# Reading a minibinder's interface with an aminopeptidase

A glycine, with no side chain to shield its backbone, lay among the leucines and prolines of the binding site on this target, an aminopeptidase from Enterobacteriaceae. Such a residue lets a partner come close enough to reach the main chain. Nothing was measured at the bench: every structure and every outcome below was computed.

Target sequence: MTRTLLVNGEGVSAESHPLFDVYQIVLQAQLAAISAIRPGVRCQQIDDAARRVITESGFGDYFGHNTGHAIGIEVHEDPRFSPRDTTTLQPGMLLTVEPGIYLLGQGGVRIEDVVLVTPQGAEVLYAMPKTVLLTGEA

Starting minibinder, 90 residues: HHMTPEEERADLEQLLQAVLALYAAARVFYRMLRGGERIEEDIKRELRIYARIMKRYVKRIARYDPEAAREKERQRQEFLRLLAAIDASP

Predicted structure:
């Protein structure tokens, strides 16, 4: 699926952007994480799925946040797709999957989707487009 | 702590997104039910929790944007109809 990048609030084709290779890595990481989501998997394993893709591509030092978090009350911590969260996924949980790569002075890419855990795995919910390019710093 | 206008807009956007996601979750499970799948009791309990969260979020949306809150209240009412059907299922 082709995603539109947001550059200072304006959409552009991802294929035409100078960070297209970074975009493809972030997309691959996100798809790896989503594909791993199913009941019984630990949240840290989902984070590892995304983080491994980014680290193996050489950009591990530039992914400085969790892969995702639950959508819920103001308790920010439960559960998270993070290296340390051992929470086991259960059907009905709603979480973001939002890996990113941020290159100081050049910009960055984050692709975010909201995912529902179902008995069969994960369903990507059609919320708002969440691809964010942080280009103001470049 | 007083929120800046930018922080208020971001909070409103997150609340709108959350209500939409909670509603979409009920639609997914309702579709599964209509397709002949059994909905486990743990899922029903989670959706009941979501109903309470949605009510709270709609109230918070109303503090920023009463018109948006009215739209989301209609969505919450539809969520409750879906939940009632899911809850009643074997």
């Amino acid at each position: 699926m082709t995603r539109t990048l947001l550059v200072n609030g304006e959409g552009v084709s991802a294929e035409s952007h100078p960070l297209f290779d970074v975009y493809q890595i972030v997309l691959q990481a996100q798809l790896a994480a989503i594909s791993a989501i199913r009941p019984g998997v630990r949240c840290q394993q989902i984070d590892d799925a995304a983080r491994r893709v980014i680290t193996e591509s050489g950009f591990g030092d530039y992914f400085g946040h969790n892969t995702g978090h639950a959508i819920g009350i103001e308790v920010h911590e439960d559960p998270r797709f993070s290296p340390r969260d051992t929470t086991t996924l259960q059907p009905g949980m709603l979480l973001t999957v939002e890996p990113g790569i941020y290159l100081l002075g050049q910009g960055g890419v984050r692709i975010e989707d909201v995912v529902l855990v179902t008995p069969q795995g994960a369903e990507v919910l059609y919320a708002m487009p969440k691809t964010v390019l942080l280009t103001g710093e470049a | 702590h007083h929120m800046t206008p930018e922080e208020e807009r971001a909070d409103l956007e997150q609340l709108l997104q959350a209500v939409l996601a909670l509603y979409a979750a009920a639609r997914v499970f309702y579709r599964m039910l209509r397709g002949g799948e059994r909905i486990e009791e743990d899922i029903k309990r989670e959706l009941r929790i979501y109903a309470r969260i949605m009510k709270r979020y709609v109230k918070r949306i109303a503090r920023y944007d009463p018109e948006a809150a009215r739209e989301k209240e209609r969505q919450r009412q539809e969520f409750l109809r879906l939940l009632a059907a899911i809850d009643a299922s074997p």

The glycine was target G92, and two binder helices met beside it. Helix 1 ran across target L94, L116, E123 and L125, all in strands. Helix 2 stretched from target P91 and G92 to the loop carrying target I73 and E74. Each mutant made one replacement in the template, meaning the best design up to that point, and was compared with it.

## 1. M32A

As I read the prediction, M32A was a large loss for binding. Binder M32, late in helix 1, had rested against target T118, and with alanine the binder could not be placed reliably on the target. A methyl group probably fell short of the surface that the long, flexible methionine had covered. The starting design remained the template.

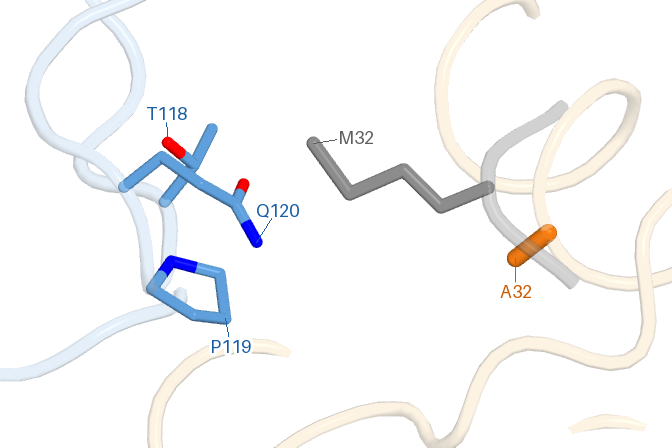
M32A laid onto the template's pose, with the old side chain in gray, the new one in orange, and target T118, P119 and Q120 in blue. Dashes in these pictures mark polar contacts in a single prediction; a bond that most other predictions lack is treated as absent in the text.

## 2. Y50T

Following Y50T, the complex showed severely impaired predicted binding. Binder Y50 in helix 2 had hydrogen-bonded to the backbone of target G92 while leaning on target L94, and the mutant gave no dependable bound structure. Threonine also has a hydroxyl, but holds it close to the helix, presumably too far from the glycine, and it has no ring to lay on the leucine. Y50 stayed.

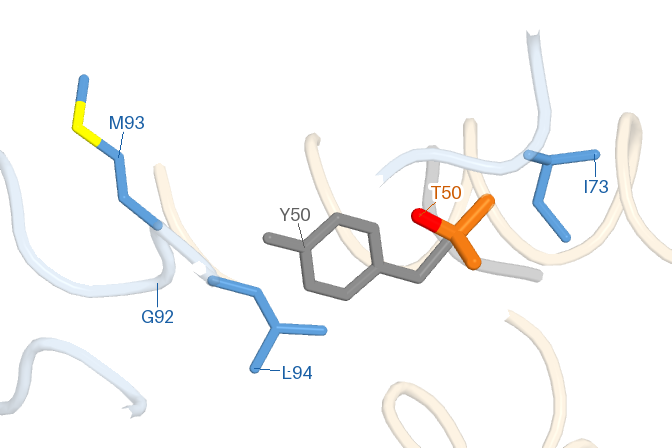
Y50T with target I73, G92, M93 and L94.

## 3. A25I

Binding was computed for A25I, which hurt it badly. Binder A25 in helix 1 had nestled against target L94 and L116, whereas the mutant's position on the target was uncertain. Isoleucine suits leucines chemically, so the likely trouble was space: a bulky, β-branched side chain could hold the helix off the strands. The template kept its alanine.

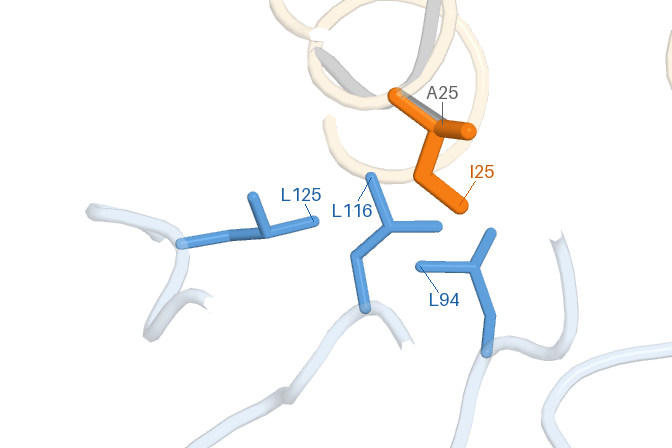
A25I laid onto the template's pose, beside target L94, L116 and L125.

## 4. A21L

Once A21L was in place, the binder was predicted to hold the target about as before. Binder A21 in helix 1 had only grazed target I71, L94, V114 and L125, while leucine settled against V114 and L125. However, binder L22 and A25 came away from target L94, and binder Q17 lost its hydrogen bond to target K130. The gains and losses may have cancelled, and the replacement was not kept.

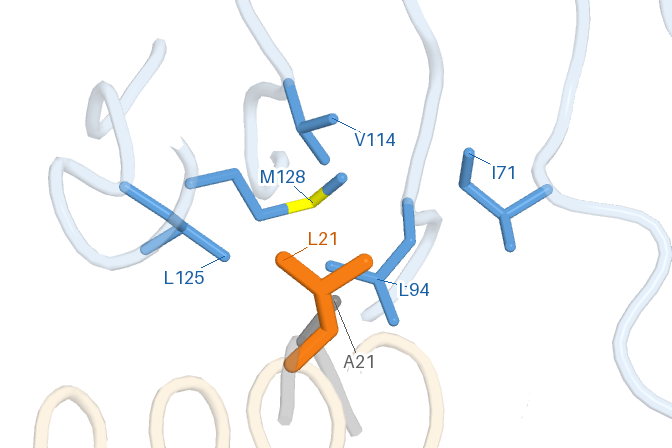
A21L among target I71, L94, V114, L125 and M128.

## 5. R60Y

When R60Y was introduced into the template, modelled binding declined sharply. Binder R60 in helix 2 had formed a salt bridge with target E74, as had binder R56 one turn earlier. No trustworthy complex emerged with tyrosine. Exchanging a flexible cation for a neutral ring plausibly weakened the hold on this acidic loop, and R60 was retained.

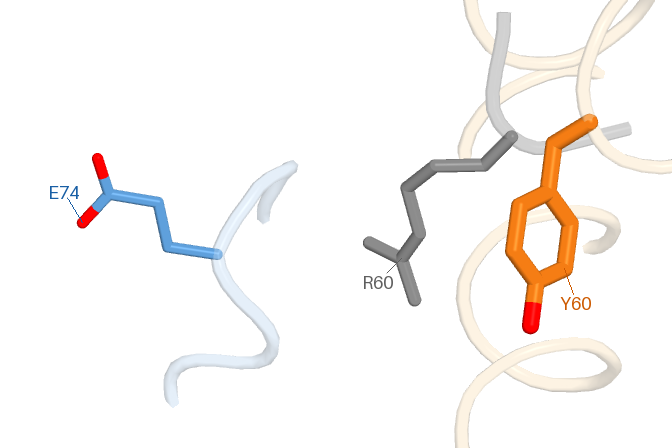
R60Y with target E74.

## 6. M32E

The bottom line on M32E was far poorer predicted binding. Methionine had lain against target T118, but the glutamate mutant found no convincing position. Glutamate has nearly the reach of methionine, which suggests that length alone was insufficient, perhaps because a carboxylate is costly to strip of water. The template was unchanged.

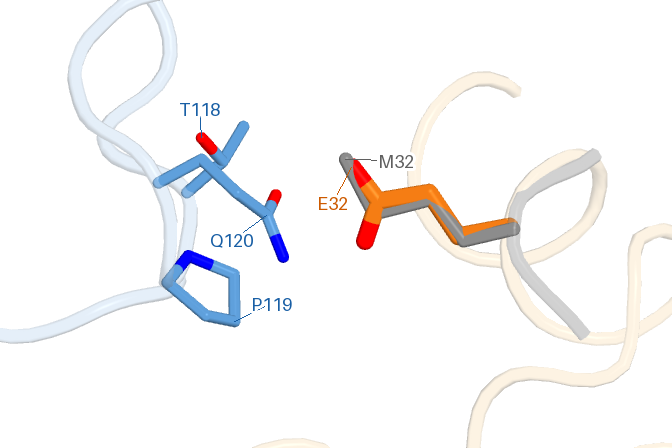
M32E laid onto the template's pose, near target T118, P119 and Q120.

## 7. E13L

The way I saw it, E13L was a heavy loss for computed binding. Binder E13 in helix 1 had merely brushed target M128, yet leucine left the whole docking arrangement in doubt. So faint a contact did not explain so large an effect. E13 stayed.

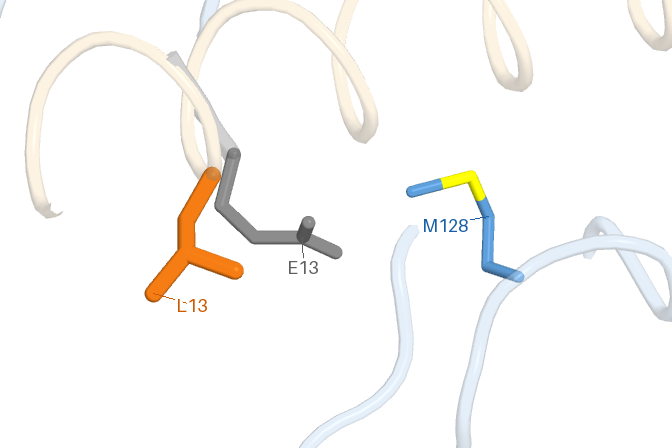
E13L with target M128.

## 8. M32H

Following M32H, the modelled complex showed greatly impaired binding. As with alanine and glutamate, giving up the methionine that met target T118 left no reliable placement. Histidine offers bulk, but as a rigid, polar ring. Taken together, these replacements pointed to a need for a side chain that was at once long, pliable and nonpolar. M32 was retained.

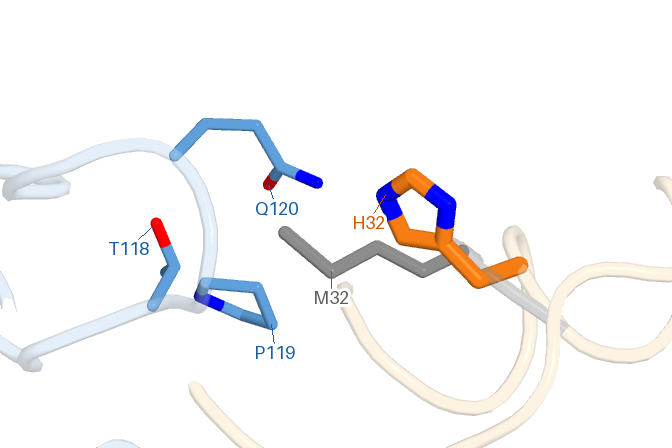
M32H laid onto the template's pose, beside target T118, P119 and Q120.

## 9. I53R

Binding was evaluated for I53R, which was predicted to help. Binder I53 in helix 2 had made no lasting contact with the target, whereas arginine hydrogen-bonded to the backbone of target I71. Elsewhere, binder Q14 came to rest on target I73, while binder Q17 lost its hydrogen bond to target K130 and binder L22 left target L94.

Arginine carries hydrogen-bond donors at the end of a long chain, which probably let it engage a loop that isoleucine could not. This mutant became the template.

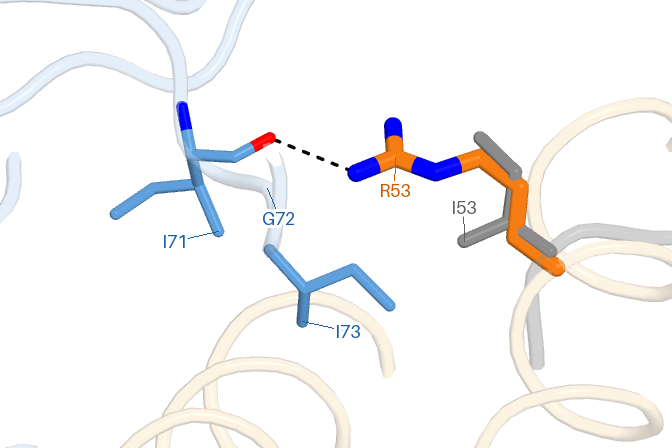
I53R with target I71, G72 and I73.

## 10. Q17G

With Q17G in place, the binder was expected to hold the target more loosely. In the new template, binder Q17 in helix 1 lay against target M128. Glycine made no persistent contact, although binder L20 picked one up with target A127. Both the missing side chain and glycine's tendency to destabilize helices could have contributed. Q17 was kept.

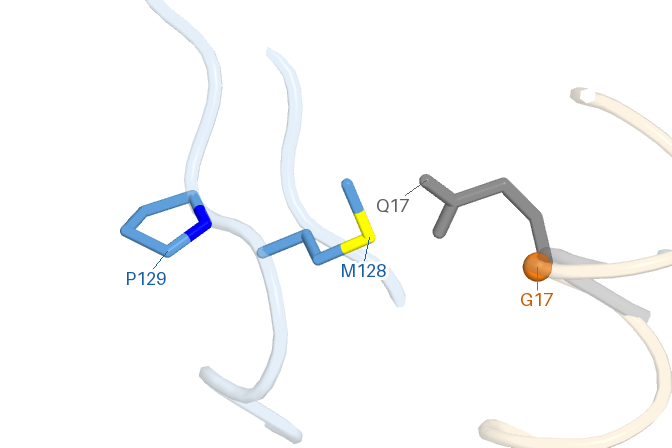
Q17G with target M128 and P129.

## 11. A25I

When A25I was introduced into the template that now carried R53, predicted binding again fell steeply. Alanine had still been tucked against target L94 and L116, and isoleucine again yielded no credible bound arrangement. The arginine on helix 2 apparently could not make up for crowding beneath helix 1. A25 stayed.

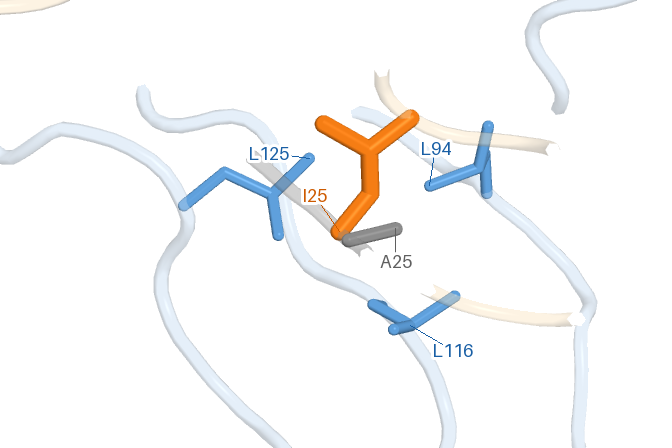
A25I with target L94, L116 and L125.

## 12. E37K

For E37K, the bottom line was poorer modelled binding. Binder E37, in the loop between helices 1 and 2, had hydrogen-bonded to target Q120, which lysine scarcely reached. Binder Y57 gained a hydrogen bond to the backbone of target I73, while binder Q14 slipped off that residue. Glutamate can accept a hydrogen bond from glutamine, whereas lysine's side chain can only donate, so this spot may have needed an acceptor. The replacement was dropped.

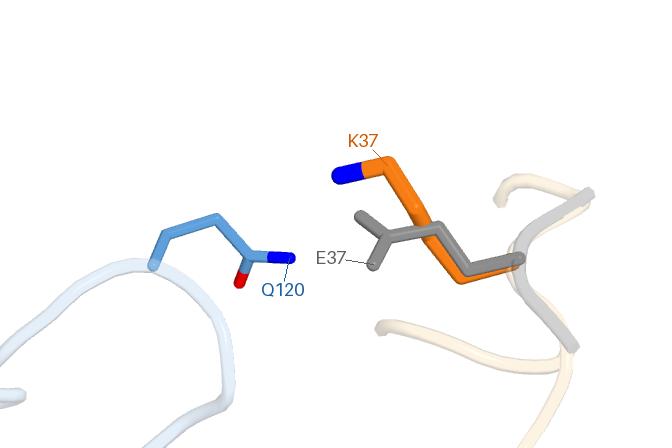
E37K with target Q120.

## 13. D11E

To my eye, D11E was a non-event for predicted binding. Neither aspartate nor glutamate at this early position in helix 1 kept up any contact with the target, and the charge was conserved. Binder Q14 lost its contact with target I73 at no evident cost. The template kept D11.

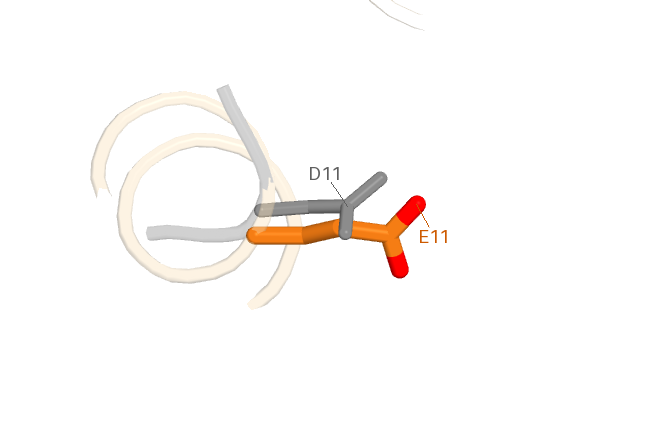
D11E, with no target residue near enough to be drawn.

## 14. R31I

Following R31I, computed binding was drastically impaired. Binder R31 in helix 1 had formed a salt bridge with target E123, and the mutant could not be docked with any certainty. Isoleucine is shorter and uncharged, so it presumably left that glutamate without a partner at the edge of the nonpolar patch. R31 stayed.

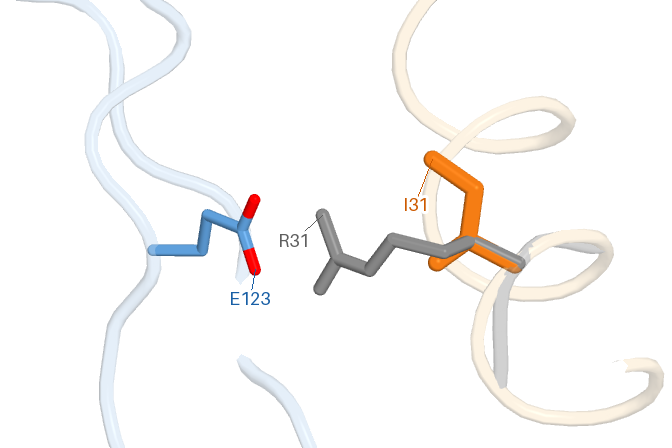
R31I laid onto the template's pose, next to target E123.

## 15. F29S

Binding was modelled for F29S, which did it great harm. The ring of binder F29 in helix 1 had covered target G92 and L116, and with serine no well-defined complex was obtained. A flat ring can lie close over a glycine, while a small polar side chain probably left a gap in the middle of the interface. F29 was retained.

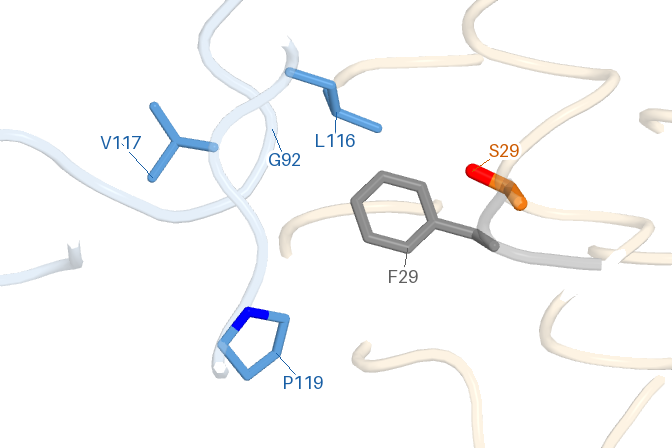
F29S with target G92, L116, V117 and P119.

## 16. R53K

Once R53K was made, the binder was predicted to bind much as before. Arginine's hydrogen bond to the backbone of target I71 gave way to a glancing touch from lysine. That particular bond was therefore unlikely to be the whole reason arginine had outdone isoleucine. Length and positive charge, shared by arginine and lysine, may have mattered more near a loop bearing target E74 and E77. The template kept R53.

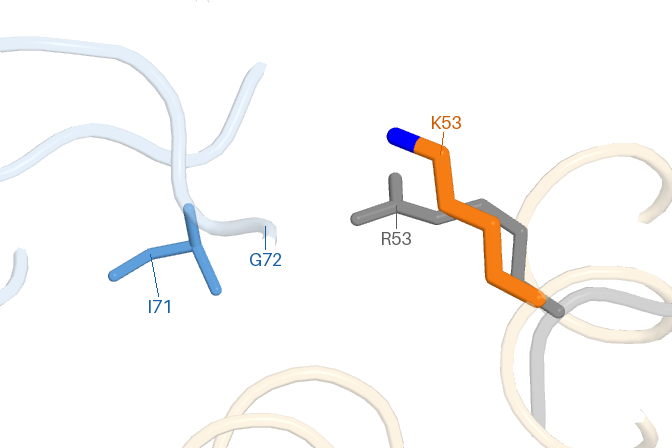
R53K with target I71 and G72.

## 17. A24L

When A24L was introduced into the template, predicted binding held steady. Alanine and leucine at this helix 1 position both sat against target L125, and the larger residue found no further partner. Position 24 thus seemed to have room that neighboring position 25 lacked, though filling it brought no clear benefit. A24 stayed.

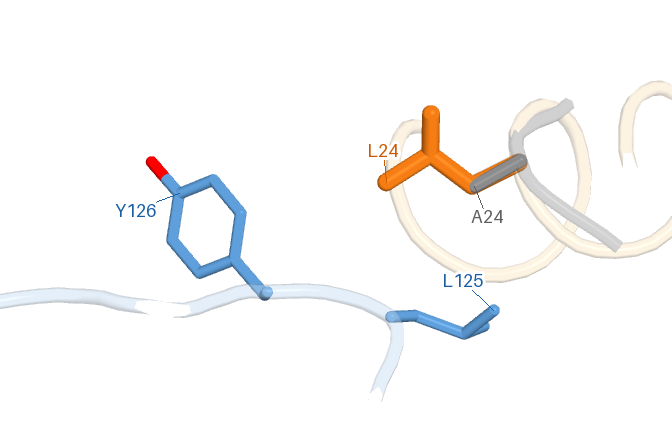
A24L with target L125 and Y126.

## 18. I43W

The verdict on I43W was much poorer computed binding. Tryptophan at this helix 2 position met target P91 and P119, just as isoleucine had. Binder Q14 lost its contact with target I73, but that had also happened harmlessly with D11E. The contacts did not account for the drop, although the broad indole may have fitted awkwardly against the rigid prolines. I43 was kept.

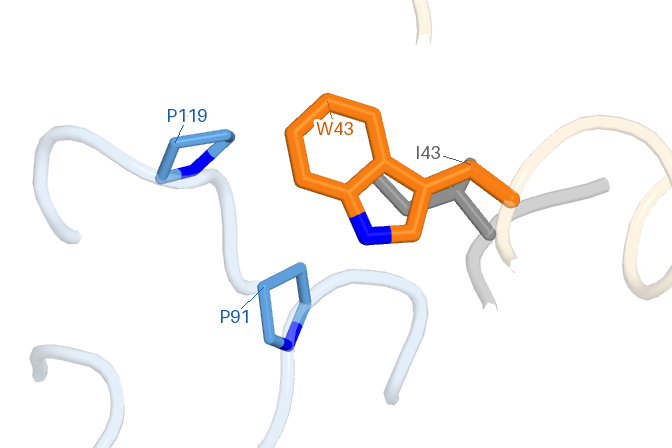
I43W with target P91 and P119.

## 19. E46W

As I saw it, E46W was a gain for predicted binding. Binder E46 in helix 2 had rested on target G92. Tryptophan kept that contact, extended onto target M93 and hydrogen-bonded to target Q90. Binder F29 also reached target T118, and binder Y50 added a hydrogen bond to the backbone of target L94, while binder A24 left target L125.

The indole's wide face and its NH donor probably suited the open surface around the glycine better than a carboxylate had. This replacement was carried forward.

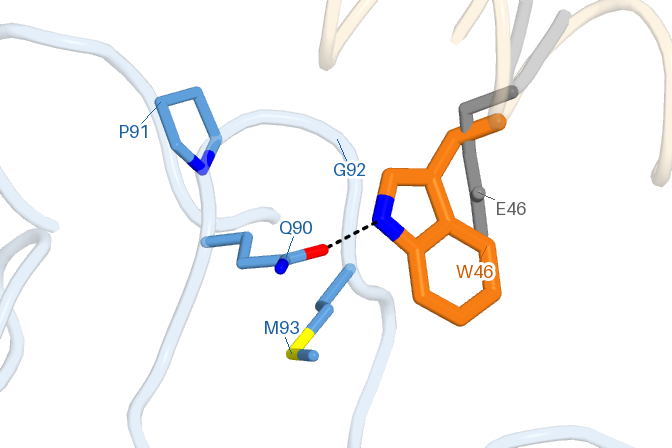
E46W with target Q90, P91, G92 and M93.

## The resulting design

The best design overall combined I53R and E46W. It was predicted to bind far better than the start, and its interface was modelled with confidence.

Final sequence: HHMTPEEERADLEQLLQAVLALYAAARVFYRMLRGGERIEEDIKRWLRIYARRMKRYVKRIARYDPEAAREKERQRQEFLRLLAAIDASP

In this complex, several contacts with the acidic loop had rearranged. Binder R53 formed a salt bridge with target E77, and binder R56 remained paired with target E74. Binder Q14, L15, Y57 and R60 gathered around target I73, with Q14 also hydrogen-bonding to the backbone of target G72.

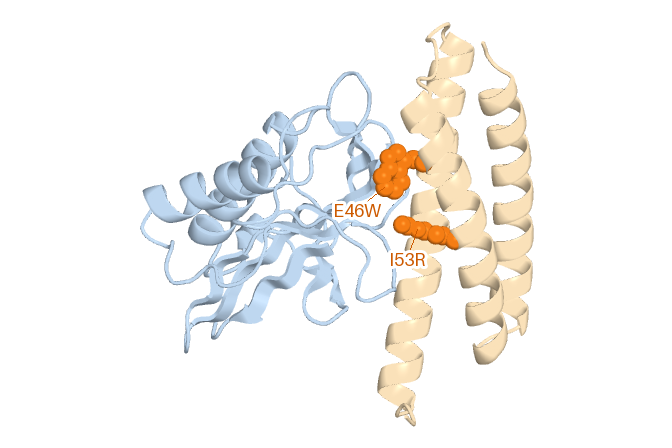
The whole final complex, with the target in pale blue, the binder in pale orange, and the side chains introduced by I53R and E46W as orange spheres.

## What this target wanted from a binder

The predictions favored aromatic side chains around target G92: phenylalanine at binder position 29, tryptophan at 46 and tyrosine at 50, the latter two combining ring contacts with hydrogen bonds. Nearby, they favored closely sized nonpolar residues, with binder A25 against target L94 and L116, binder M32 against target T118, and binder I43 against target P91 and P119.

Around this core, the preferred side chains were polar. Binder R31 paired with target E123, binder E37 bonded to target Q120, and glutamine did better than glycine at position 17. Long cations at binder positions 53, 56 and 60 faced the acidic loop. Lysine served about as well as arginine at 53, while the case for 56 rested on contacts alone.

The predictions argued against enlarging binder A25 to isoleucine or I43 to tryptophan, shrinking F29 or Y50, and making M32 short or polar. They also disfavored the uncharged replacements at R31 and R60, the charge reversal at E37 and, for unclear reasons, leucine at E13. Leucine at 21 or 24 was tolerated without benefit, so extra nonpolar bulk alone was not enough to improve predicted binding.